A phenylalanine on a helix of the target offers its broad, nonpolar ring to an approaching binder, with valines, prolines, a tryptophan and some charged side chains completing the site. The target is a radical SAM-linked protein from Synergistales, or possibly one domain of it.

Target sequence: MIVRILYEKLGPVCFVPHVEMPTLFSRSMRRAGIRQTFTEGMSPHPKISLGPPLPVGVFSLCELADLWLDEEDPSCMDRLNDYLPEGLRVKRACRADGRSLSKSCDGAQYLLCFKVNEMSKAAAGILSSRVEKIGPSSVGKCLDVIMLKPYEASPAMFVKLLSSEGVISSWGDIRIVRTKLGRWDGHEVISLL

The starting design, an 80-residue minibinder: MSFMEELRQRLIAFFQEALKIYGKDPKKAKAIREIIEALKKGQWEKAFFILMQPENKEAAKKAEKILRKRFPEFKKLSVE

Predicted starting complex, target first:
Amino acid sequence: MIVRILYEKLGPVCFVPHVEMPTLFSRSMRRAGIRQTFTEGMSPHPKISLGPPLPVGVFSLCELADLWLDEEDPSCMDRLNDYLPEGLRVKRACRADGRSLSKSCDGAQYLLCFKVNEMSKAAAGILSSRVEKIGPSSVGKCLDVIMLKPYEASPAMFVKLLSSEGVISSWGDIRIVRTKLGRWDGHEVISLL
Amino acid sequence: MSFMEELRQRLIAFFQEALKIYGKDPKKAKAIREIIEALKKGQWEKAFFILMQPENKEAAKKAEKILRKRFPEFKKLSVE
Repeated sequence: MIVRILYEKLGPVCFVPHVEMPTLFSRSMRRAGIRQTFTEGMSPHPKISLGPPLPVGVFSLCELADLWLDEEDPSCMDRLNDYLPEGLRVKRACRADGRSLSKSCDGAQYLLCFKVNEMSKAAAGILSSRVEKIGPSSVGKCLDVIMLKPYEASPAMFVKLLSSEGVISSWGDIRIVRTKLGRWDGHEVISLL
Repeated sequence: MSFMEELRQRLIAFFQEALKIYGKDPKKAKAIREIIEALKKGQWEKAFFILMQPENKEAAKKAEKILRKRFPEFKKLSVE
């Protein structure tokens, strides 16, 4: 069975590199008694497909993964939560529909939070030509940003561009949260779960 | 040992080896020692902010390539 999960990545776990997430999930699944399907060959490893890369230091409410399991029901993910590190939690789980994450996921939404309103206004000016949509958030000193093609367009670009333009000095001057991930319908990002 | 504790220890070991590579460069050696101290104290965000300074980020990429050849257990570090 292929289970698609939507999970949060918050707190210290945000410093776990994206490429380490399969190992983290597999160890937690083993402790939870959840059986994974393994690849064939001389060096078998668990079958896991990750959503778009998330840079170290970026928070997310909406990460995606497909897990190949020897289980009958996606509800086994409720047990997994008891064995995940603080800040990592599966929010939703369903059977995958057979379409890969890379083909289904073409839009992302981010919250960019700054120390002062002047920074957020300057950032909006610089980013307006580089993203699909941008505007002030209901949360003060923050911007809501839609950026398409998340497998190709990393949110690390926000730090690189804004620091090169002098709006921020480093990663310490901005908080980035991926808030939606899924299909772009021309108007908004629609969650895949 | 938890996954997070194992990762922290693996990163400390990586930066201890990187210090041997850059020990003669006073600025890089200072930055690496600060990263190690932050990791030892569980200060993940502080260690990350020091590493992501442009000069430190480039040095870490070079050290990762060297150490990956010598110590295959040091998988690619995300510095992006």

All structures and effects described here are a computer model's expectations, not measurements, and real binding may differ.

That phenylalanine is the target's Phe15. The binder's helix 3 lies against it and the target's Trp171, while helix 1 covers the target's Val16, Glu20 and Arg27. Mutations are always in the binder, and each mutant is made from, and compared with, the best design so far, the incumbent.

Q: In helix 3, Glu45 rests on the target's Phe15 and forms a salt bridge with Arg175. Phe48 sits among the target's Phe15, Val56, Gly57 and Trp171, and Phe49 covers its Trp171 and Gly172. What's the likely effect of Glu45Met, Phe48His and Phe49Tyr?

A: Likely a large loss in binding. The mutant cannot be placed reliably on the target. Removing a charge pair while making two rings more polar may be too much, though the blame cannot be divided.

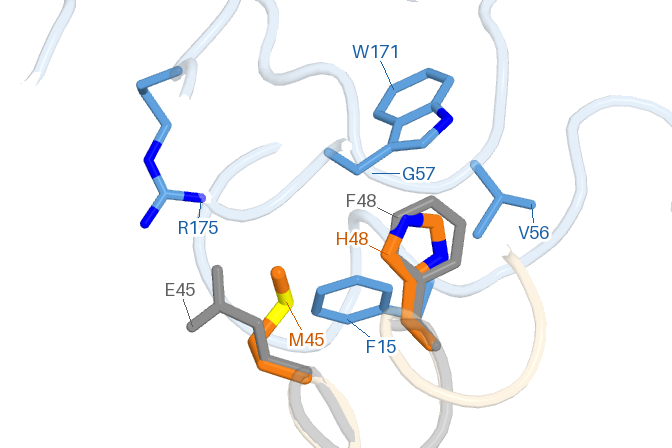
Phe48His and Glu45Met laid onto the earlier pose, with old side chains gray, new ones orange, and the target's Phe15, Val56, Trp171 and Arg175 blue. Here and below, any dashes link polar atoms that lie close in one sampled model; some don't hold up in repeat predictions, and the text doesn't count them.

Q: Take Phe48 alone, set against the target's Phe15, Val56, Gly57 and Trp171. If we swap in Phe48Tyr, does the binder hold on any differently?

A: Yes, it is predicted to lose hold, and its position becomes uncertain. Tyrosine adds only a hydroxyl, which needs room and a hydrogen-bonding partner. As this particular design sits, it may lack one or both.

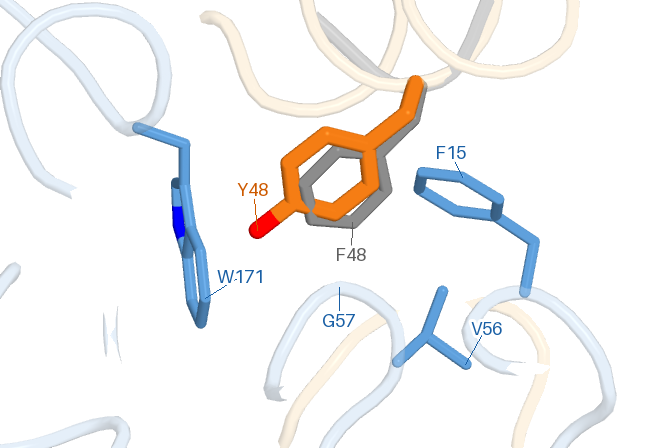
Phe48Tyr laid onto the earlier pose, among the target's Phe15, Val56, Gly57 and Trp171.

Q: In helix 1, Phe3 nestles against the target's Val16, Thr23, Leu24 and Arg27, and Glu6 pairs with that arginine. Helix 3's Phe49 covers the target's Trp171 and Gly172. Could you say whether the binder attaches better after Phe3Tyr, Glu6Tyr and Phe49Tyr?

A: No, it is predicted to attach far less well. No dependable arrangement emerges. Plausibly, the new hydroxyls disturb nonpolar packing just as a salt bridge is taken away.

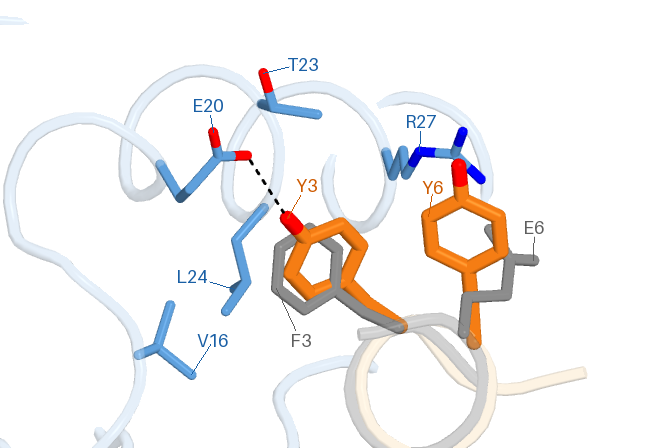
Phe3Tyr and Glu6Tyr beside the target's Val16, Glu20, Thr23, Leu24 and Arg27.

Q: Phe48 lies between the target's Phe15, Val56, Gly57 and Trp171, while Lys75, in a binder loop, grazes the target's Glu20 and Thr23. May I ask whether Phe48His with Lys75Glu is bad news for binding?

A: Yes, very bad news in the prediction, which leaves the contacts unresolved. The new glutamate may be repelled by the target's Glu20, but its effect cannot be separated from the histidine's.

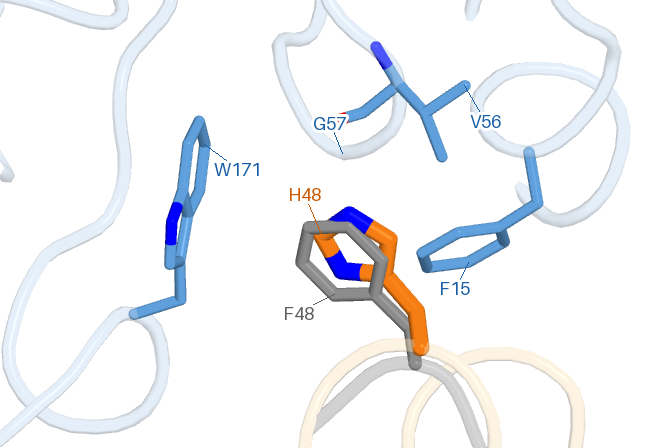
Phe48His laid onto the earlier pose, with the target's Phe15, Val56, Gly57 and Trp171.

Q: In the binder's opening loop, Met1 makes a backbone hydrogen bond to the target's Arg27, which Ser2 just brushes. What is the expected binding consequence of Met1Tyr with Ser2Tyr?

A: Decline, and a steep one, with no trustworthy placement. The old contacts do not explain it, since a backbone bond needs no particular side chain.

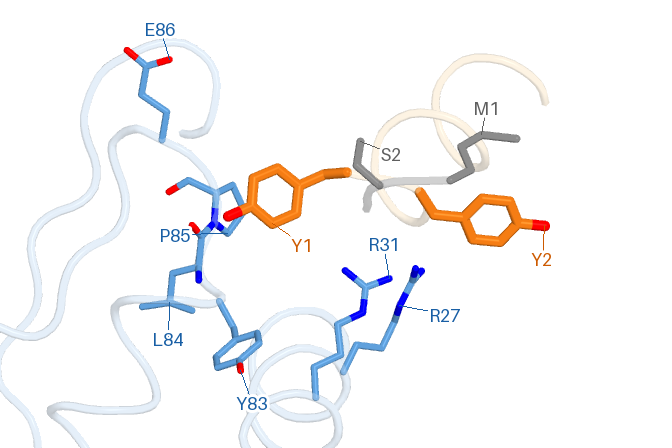
Met1Tyr and Ser2Tyr laid onto the earlier pose, near the target's Arg27, Arg31, Tyr83 and Pro85.

Q: Helix 1's Met4 fits against the target's Pro12, Val13, Val16 and Pro85, and Arg10 pairs with the target's Glu20. Phe48 occupies the patch between the target's Phe15 and Trp171. What's the likely effect of Met4Glu, Arg10Tyr and Phe48Met?

A: Likely a heavy loss in binding, and the complex is no longer well defined. Each mutation is suspect: a charge enters a greasy patch, a salt bridge goes, and a flexible chain replaces a ring.

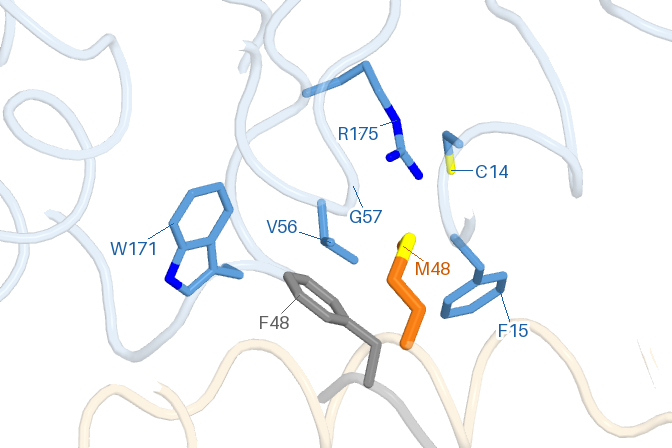
Phe48Met among the target's Phe15, Val56, Gly57 and Trp171.

Q: Glu6 pairs with the target's Arg27, while the binder's loop residues Gln53 and Glu80 skim the target's Ser170 and Pro55, respectively. If we swap in Glu6Met, Gln53Arg and Glu80Leu, does the binder hold on any differently?

A: Not really; predicted binding is about the same, and the incumbent stays. Met6 lies along the target's Arg27, Arg53 and Leu80 find no lasting partner, and the binder's Ser78 now meets the target's Pro17. The new packing may compensate for the missing salt bridge.

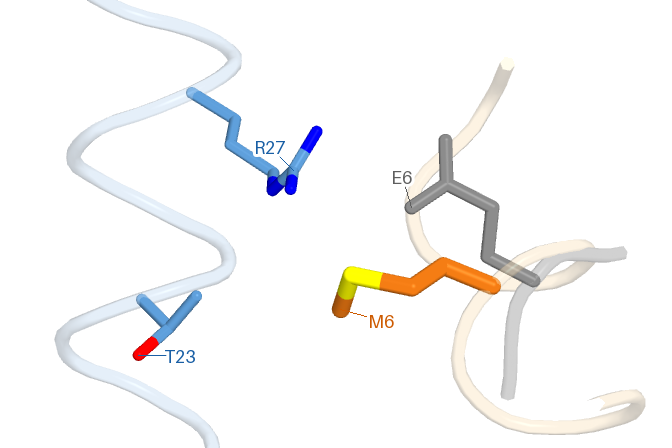
Glu6Met beside the target's Thr23 and Arg27.

Q: Phe3 contacts the target's Val16, Thr23, Leu24 and Arg27. Leu7, one helical turn along, shares that valine, and Glu80 skims the target's Pro55. Could you tell us whether the binder attaches better after Phe3Leu, Leu7Ile and Glu80Asp?

A: No, it is expected to attach much less well, without a clear docking position. These mutations look conservative, but leucine is smaller than phenylalanine, and isoleucine branches closer to the backbone than leucine. Shape may matter here as well as greasiness.

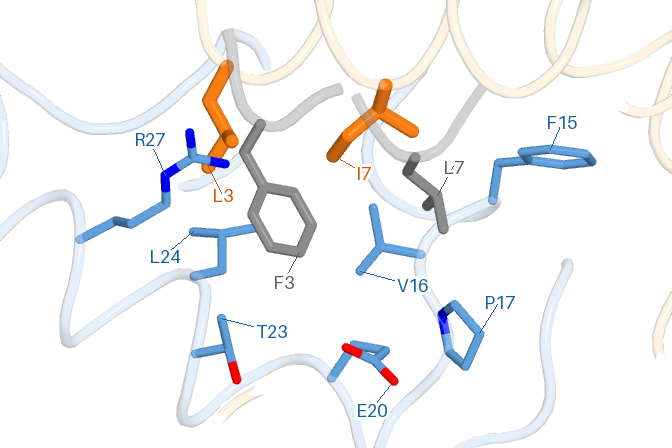
Phe3Leu and Leu7Ile with the target's Val16, Pro17, Glu20, Leu24 and Arg27.

Q: Staying in helix 1, Glu6 bridges to the target's Arg27 and Leu7 leans on the target's Val16. If you don't mind my asking, is Glu6Gln with Leu7Val bad news?

A: Yes, predicted binding falls sharply, and no reliable contacts can be read. Since the Glu6Met mutant copes without the salt bridge, suspicion leans toward valine, which is short and a poor helix former. Glutamine is not cleared, however.

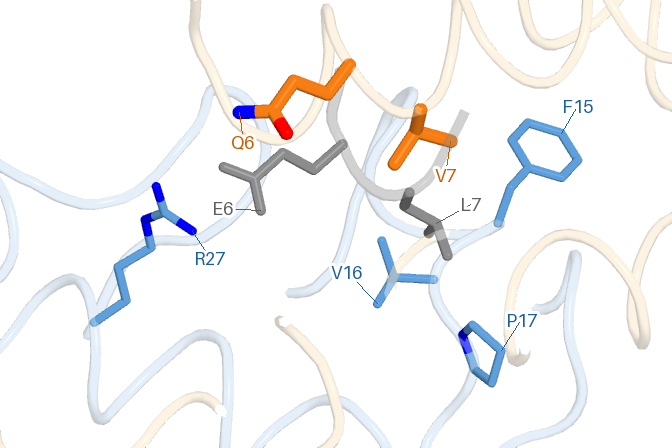
Leu7Val and Glu6Gln near the target's Phe15, Val16, Pro17 and Arg27.

Q: Met4 reaches the target's Pro12, Val13, Val16 and Pro85, and Arg10 balances the charge of the target's Glu20. What's the likely effect of Met4Ile with Arg10Leu?

A: Likely a large loss in binding, with the binder's placement in doubt. Branched isoleucine may not fit where flexible methionine does, and leucine cannot pair with a glutamate. Either could be responsible.

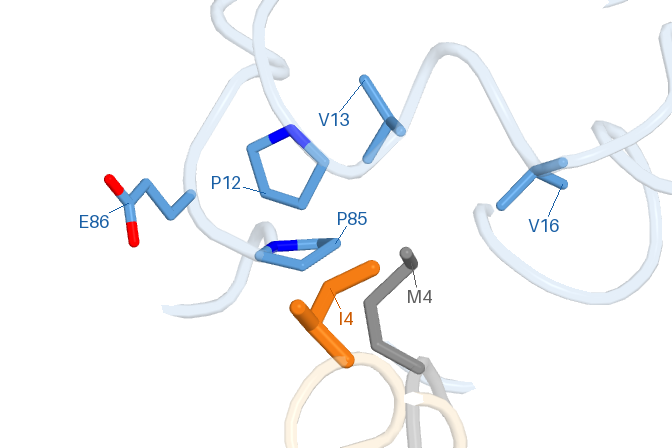
Met4Ile against the target's Pro12, Val13, Val16 and Pro85.

Q: Met1's backbone and Glu6's side chain both engage the target's Arg27, while Glu45 meets the target's Phe15 and Arg175. If we swap in Met1Ile, Glu6Gly and Glu45Ile, does the hold change?

A: Yes, the modelled hold is far weaker, and no convincing complex forms. Both helices give up a salt bridge, and glycine tends to loosen a helix, so the costs probably accumulate. The starting design remains the incumbent.

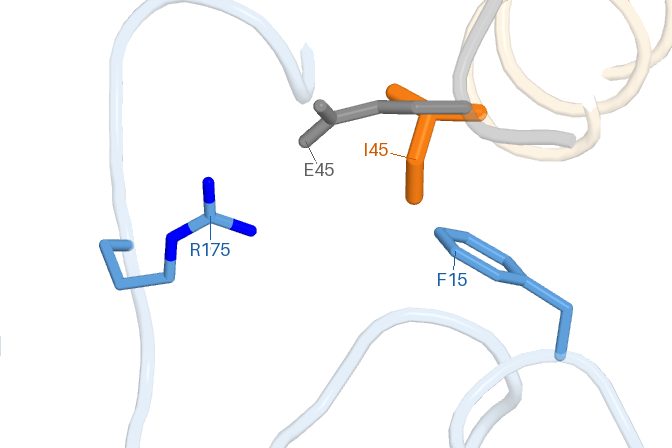
Glu45Ile laid onto the earlier pose, beside the target's Phe15 and Arg175.

Q: Leu7 leans on the target's Val16, Phe48 contacts the target's Phe15, Val56, Gly57 and Trp171, and Gln53 brushes the target's Ser170. Would you kindly say whether the binder attaches better after Leu7Arg, Phe48His and Gln53Glu?

A: Yes, it is predicted to attach far better, and all three mutations pass into the new incumbent. Arg7 lies against the target's Pro17 and takes over the salt bridge to Glu20 from the binder's Arg10. The binder's Ser78 also settles on that proline and makes a backbone hydrogen bond to that glutamate. His48 keeps the target's Phe15 and Val56, while Glu53 remains marginal.

Arginine is the likeliest contributor, offering a carbon stem for the proline and a charged tip for the glutamate. His48 also appears in two losing mutants, but no mutant isolates the cause of this gain.

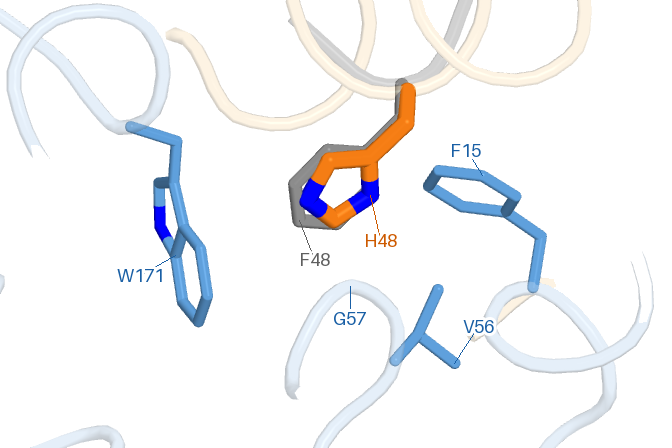
Phe48His with the target's Phe15, Val56, Gly57 and Trp171.

Q: Phe3 occupies the patch around the target's Val16, Leu24 and Arg27, and Glu45 meets the target's Phe15 and Arg175. May I ask whether Phe3Lys with Glu45Trp is bad news?

A: Yes, computed binding is far worse, and the geometry is unsettled. Lysine brings positive charge to a largely nonpolar patch beside an arginine, and tryptophan replaces a salt bridge with bulk. Both could hurt.

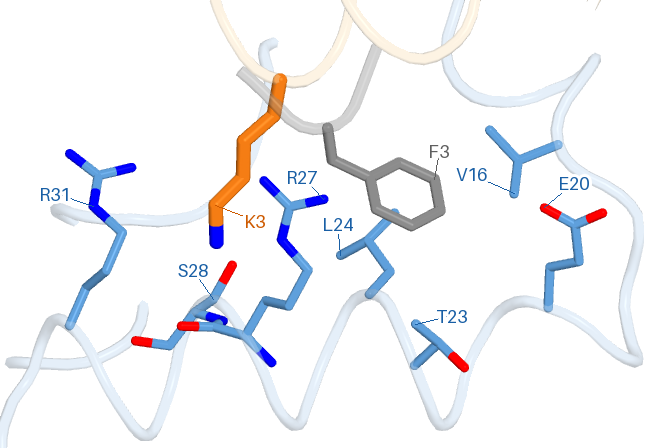
Phe3Lys laid onto the earlier pose, near the target's Val16, Thr23, Leu24 and Arg27.

Q: In the binder's tail, Lys76 lightly touches the target's Glu20, and Glu80 now skims the target's Pro17 and Val56. What verdict describes the expected binding consequence of Lys76His with Glu80Phe?

A: Improvement. Both mutations join the incumbent. The new side chains only graze the same partners, though helix 3's Trp44 gains contact with the target's Pro12. The binder may settle a little differently, but the tail's own contacts offer no explanation.

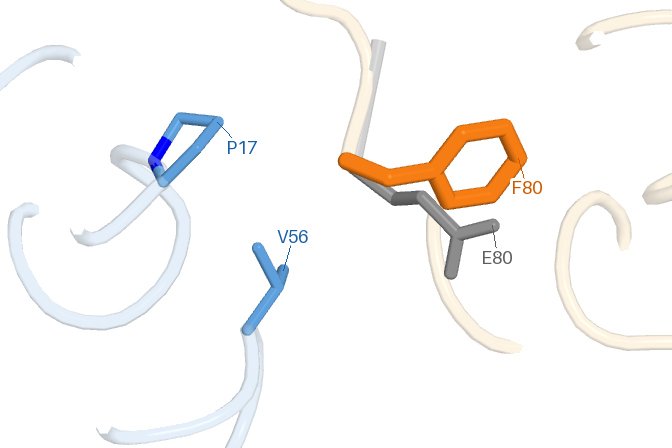
Glu80Phe near the target's Pro17 and Val56.

Q: Met1's backbone bonds to the target's Arg27, Phe49 covers the target's Trp171 and Gly172, and Phe80 grazes the target's Pro17 and Val56. What should we expect for binding from Met1Glu, Phe49Ser and Phe80Arg?

A: Decline, predicted to be large. Glu1 has no stable partner, Ser49 hydrogen-bonds to the target's Ser170, and Arg80 brushes the target's Pro55. His48 gains the target's Trp171 and a hydrogen bond to the Val56 backbone. However, the binder's Arg7 loses a hydrogen bond to the target's Phe15 backbone, and Ser78 loses its packing and hydrogen bond at the target's Pro17 and Glu20. The new contacts probably cannot repay these losses and the missing aromatic cover.

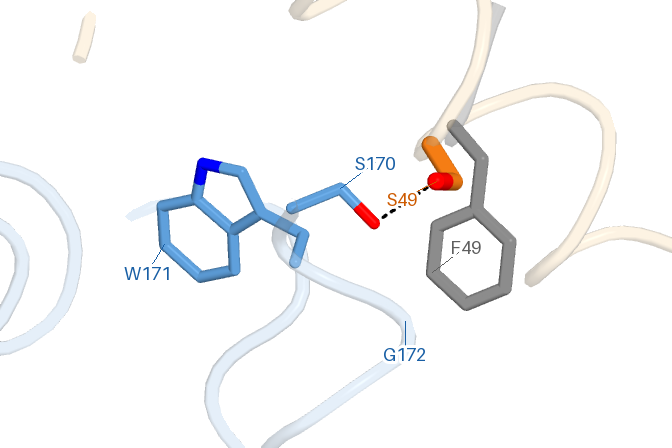
Phe49Ser beside the target's Ser170, Trp171 and Gly172.

Q: Back in helix 3, the incumbent's His48 rests on the target's Phe15 and Val56. What's the likely effect of His48Tyr alone?

A: Likely a gain in binding, and this mutant becomes the incumbent. Tyr48 has the same partners, so its larger ring may simply cover them better. Recall that Phe48Tyr sets the starting design back. There tyrosine competes with phenylalanine, here with histidine, and the surrounding design differs too. Phenylalanine is untested in this setting.

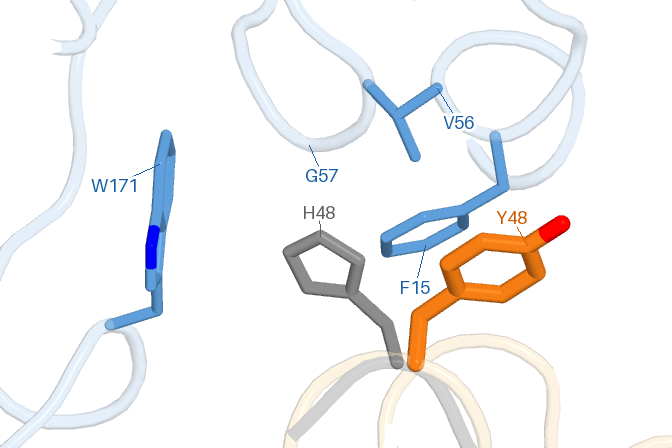
His48Tyr among the target's Phe15, Val56, Gly57 and Trp171.

Q: Glu45 touches the target's Phe15 and pairs with Arg175. In the tail, Leu77 brushes the target's Glu20, and Phe80 the target's Pro17 and Val56. If we swap in Glu45Met, Leu77Phe and Phe80Leu, does the binder hold on any differently?

A: Yes, it is predicted to lose much of its hold. Met45 keeps the same neighbors without the salt bridge, Phe77 finds no consistent contact, and Leu80 skims the target's Val56. The target's Pro85 passes from the binder's Met4 to Phe3, and Arg7 loses the target's Pro17 and its bond to the Phe15 backbone. Tyr48 gains the target's Trp171 and a hydrogen bond to the Val56 backbone, apparently too little to offset the lost charge pair and disturbed helix 1 contacts.

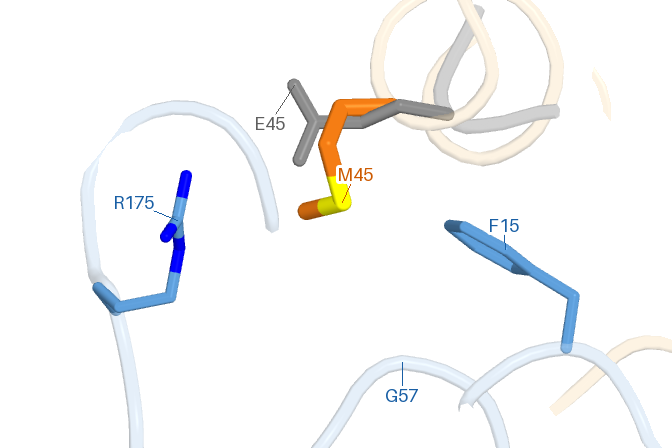
Glu45Met beside the target's Phe15, Gly57 and Arg175.

The best design of the series is therefore the His48Tyr mutant, predicted to bind far better than the start and with a confidently modelled interface. Relative to the start, it carries Leu7Arg, Phe48Tyr, Gln53Glu, Lys76His and Glu80Phe.

Its sequence: MSFMEERRQRLIAFFQEALKIYGKDPKKAKAIREIIEALKKGQWEKAYFILMEPENKEAAKKAEKILRKRFPEFKHLSVF

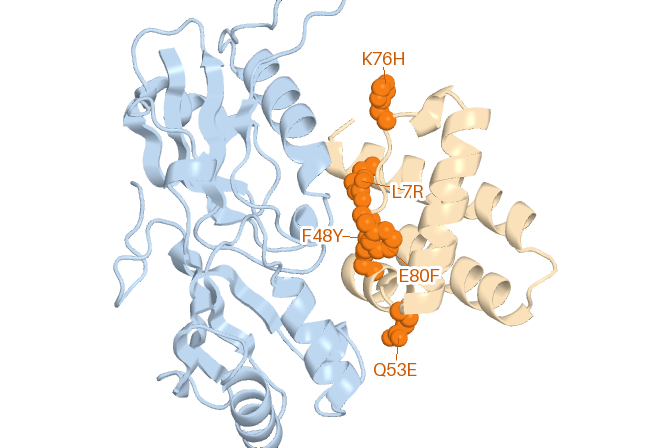
The whole final complex, with the target pale blue, the binder pale orange, and side chains that differ from the start as orange spheres.

So what does this target want? On the binder's helix 1, the predictions favor a nonpolar ring at position 3 against the target's Val16, Leu24 and Arg27, and a flexible methionine at 4 against its Pro12, Val13, Val16 and Pro85. They favor arginine at 7, spanning the target's Val16 and Pro17 while bonding to its Glu20 and Phe15 backbone. Position 6 meets the target's Arg27 with glutamate, though methionine appears tolerable.

On helix 3, they favor tryptophan at 44 and an aromatic ring at 48 around the target's Phe15, with tyrosine preferred to histidine in the final setting. Glutamate at 45 pairs with the target's Arg175, and Phe49 and Met52 give nonpolar cover to the target's Trp171. In the tail, Ser78 meets the target's Pro17 and Glu20. The binder's positions 44, 52 and 78 are never varied, so their case rests on modelled contacts alone.

The predictions disfavor mutants with charges at 3 or 4, valine or isoleucine at 7, tyrosines at the start of the chain, or replacements for Glu45 or Phe49. These warnings come from combined mutations, so each still needs testing alone in the design where it would be used.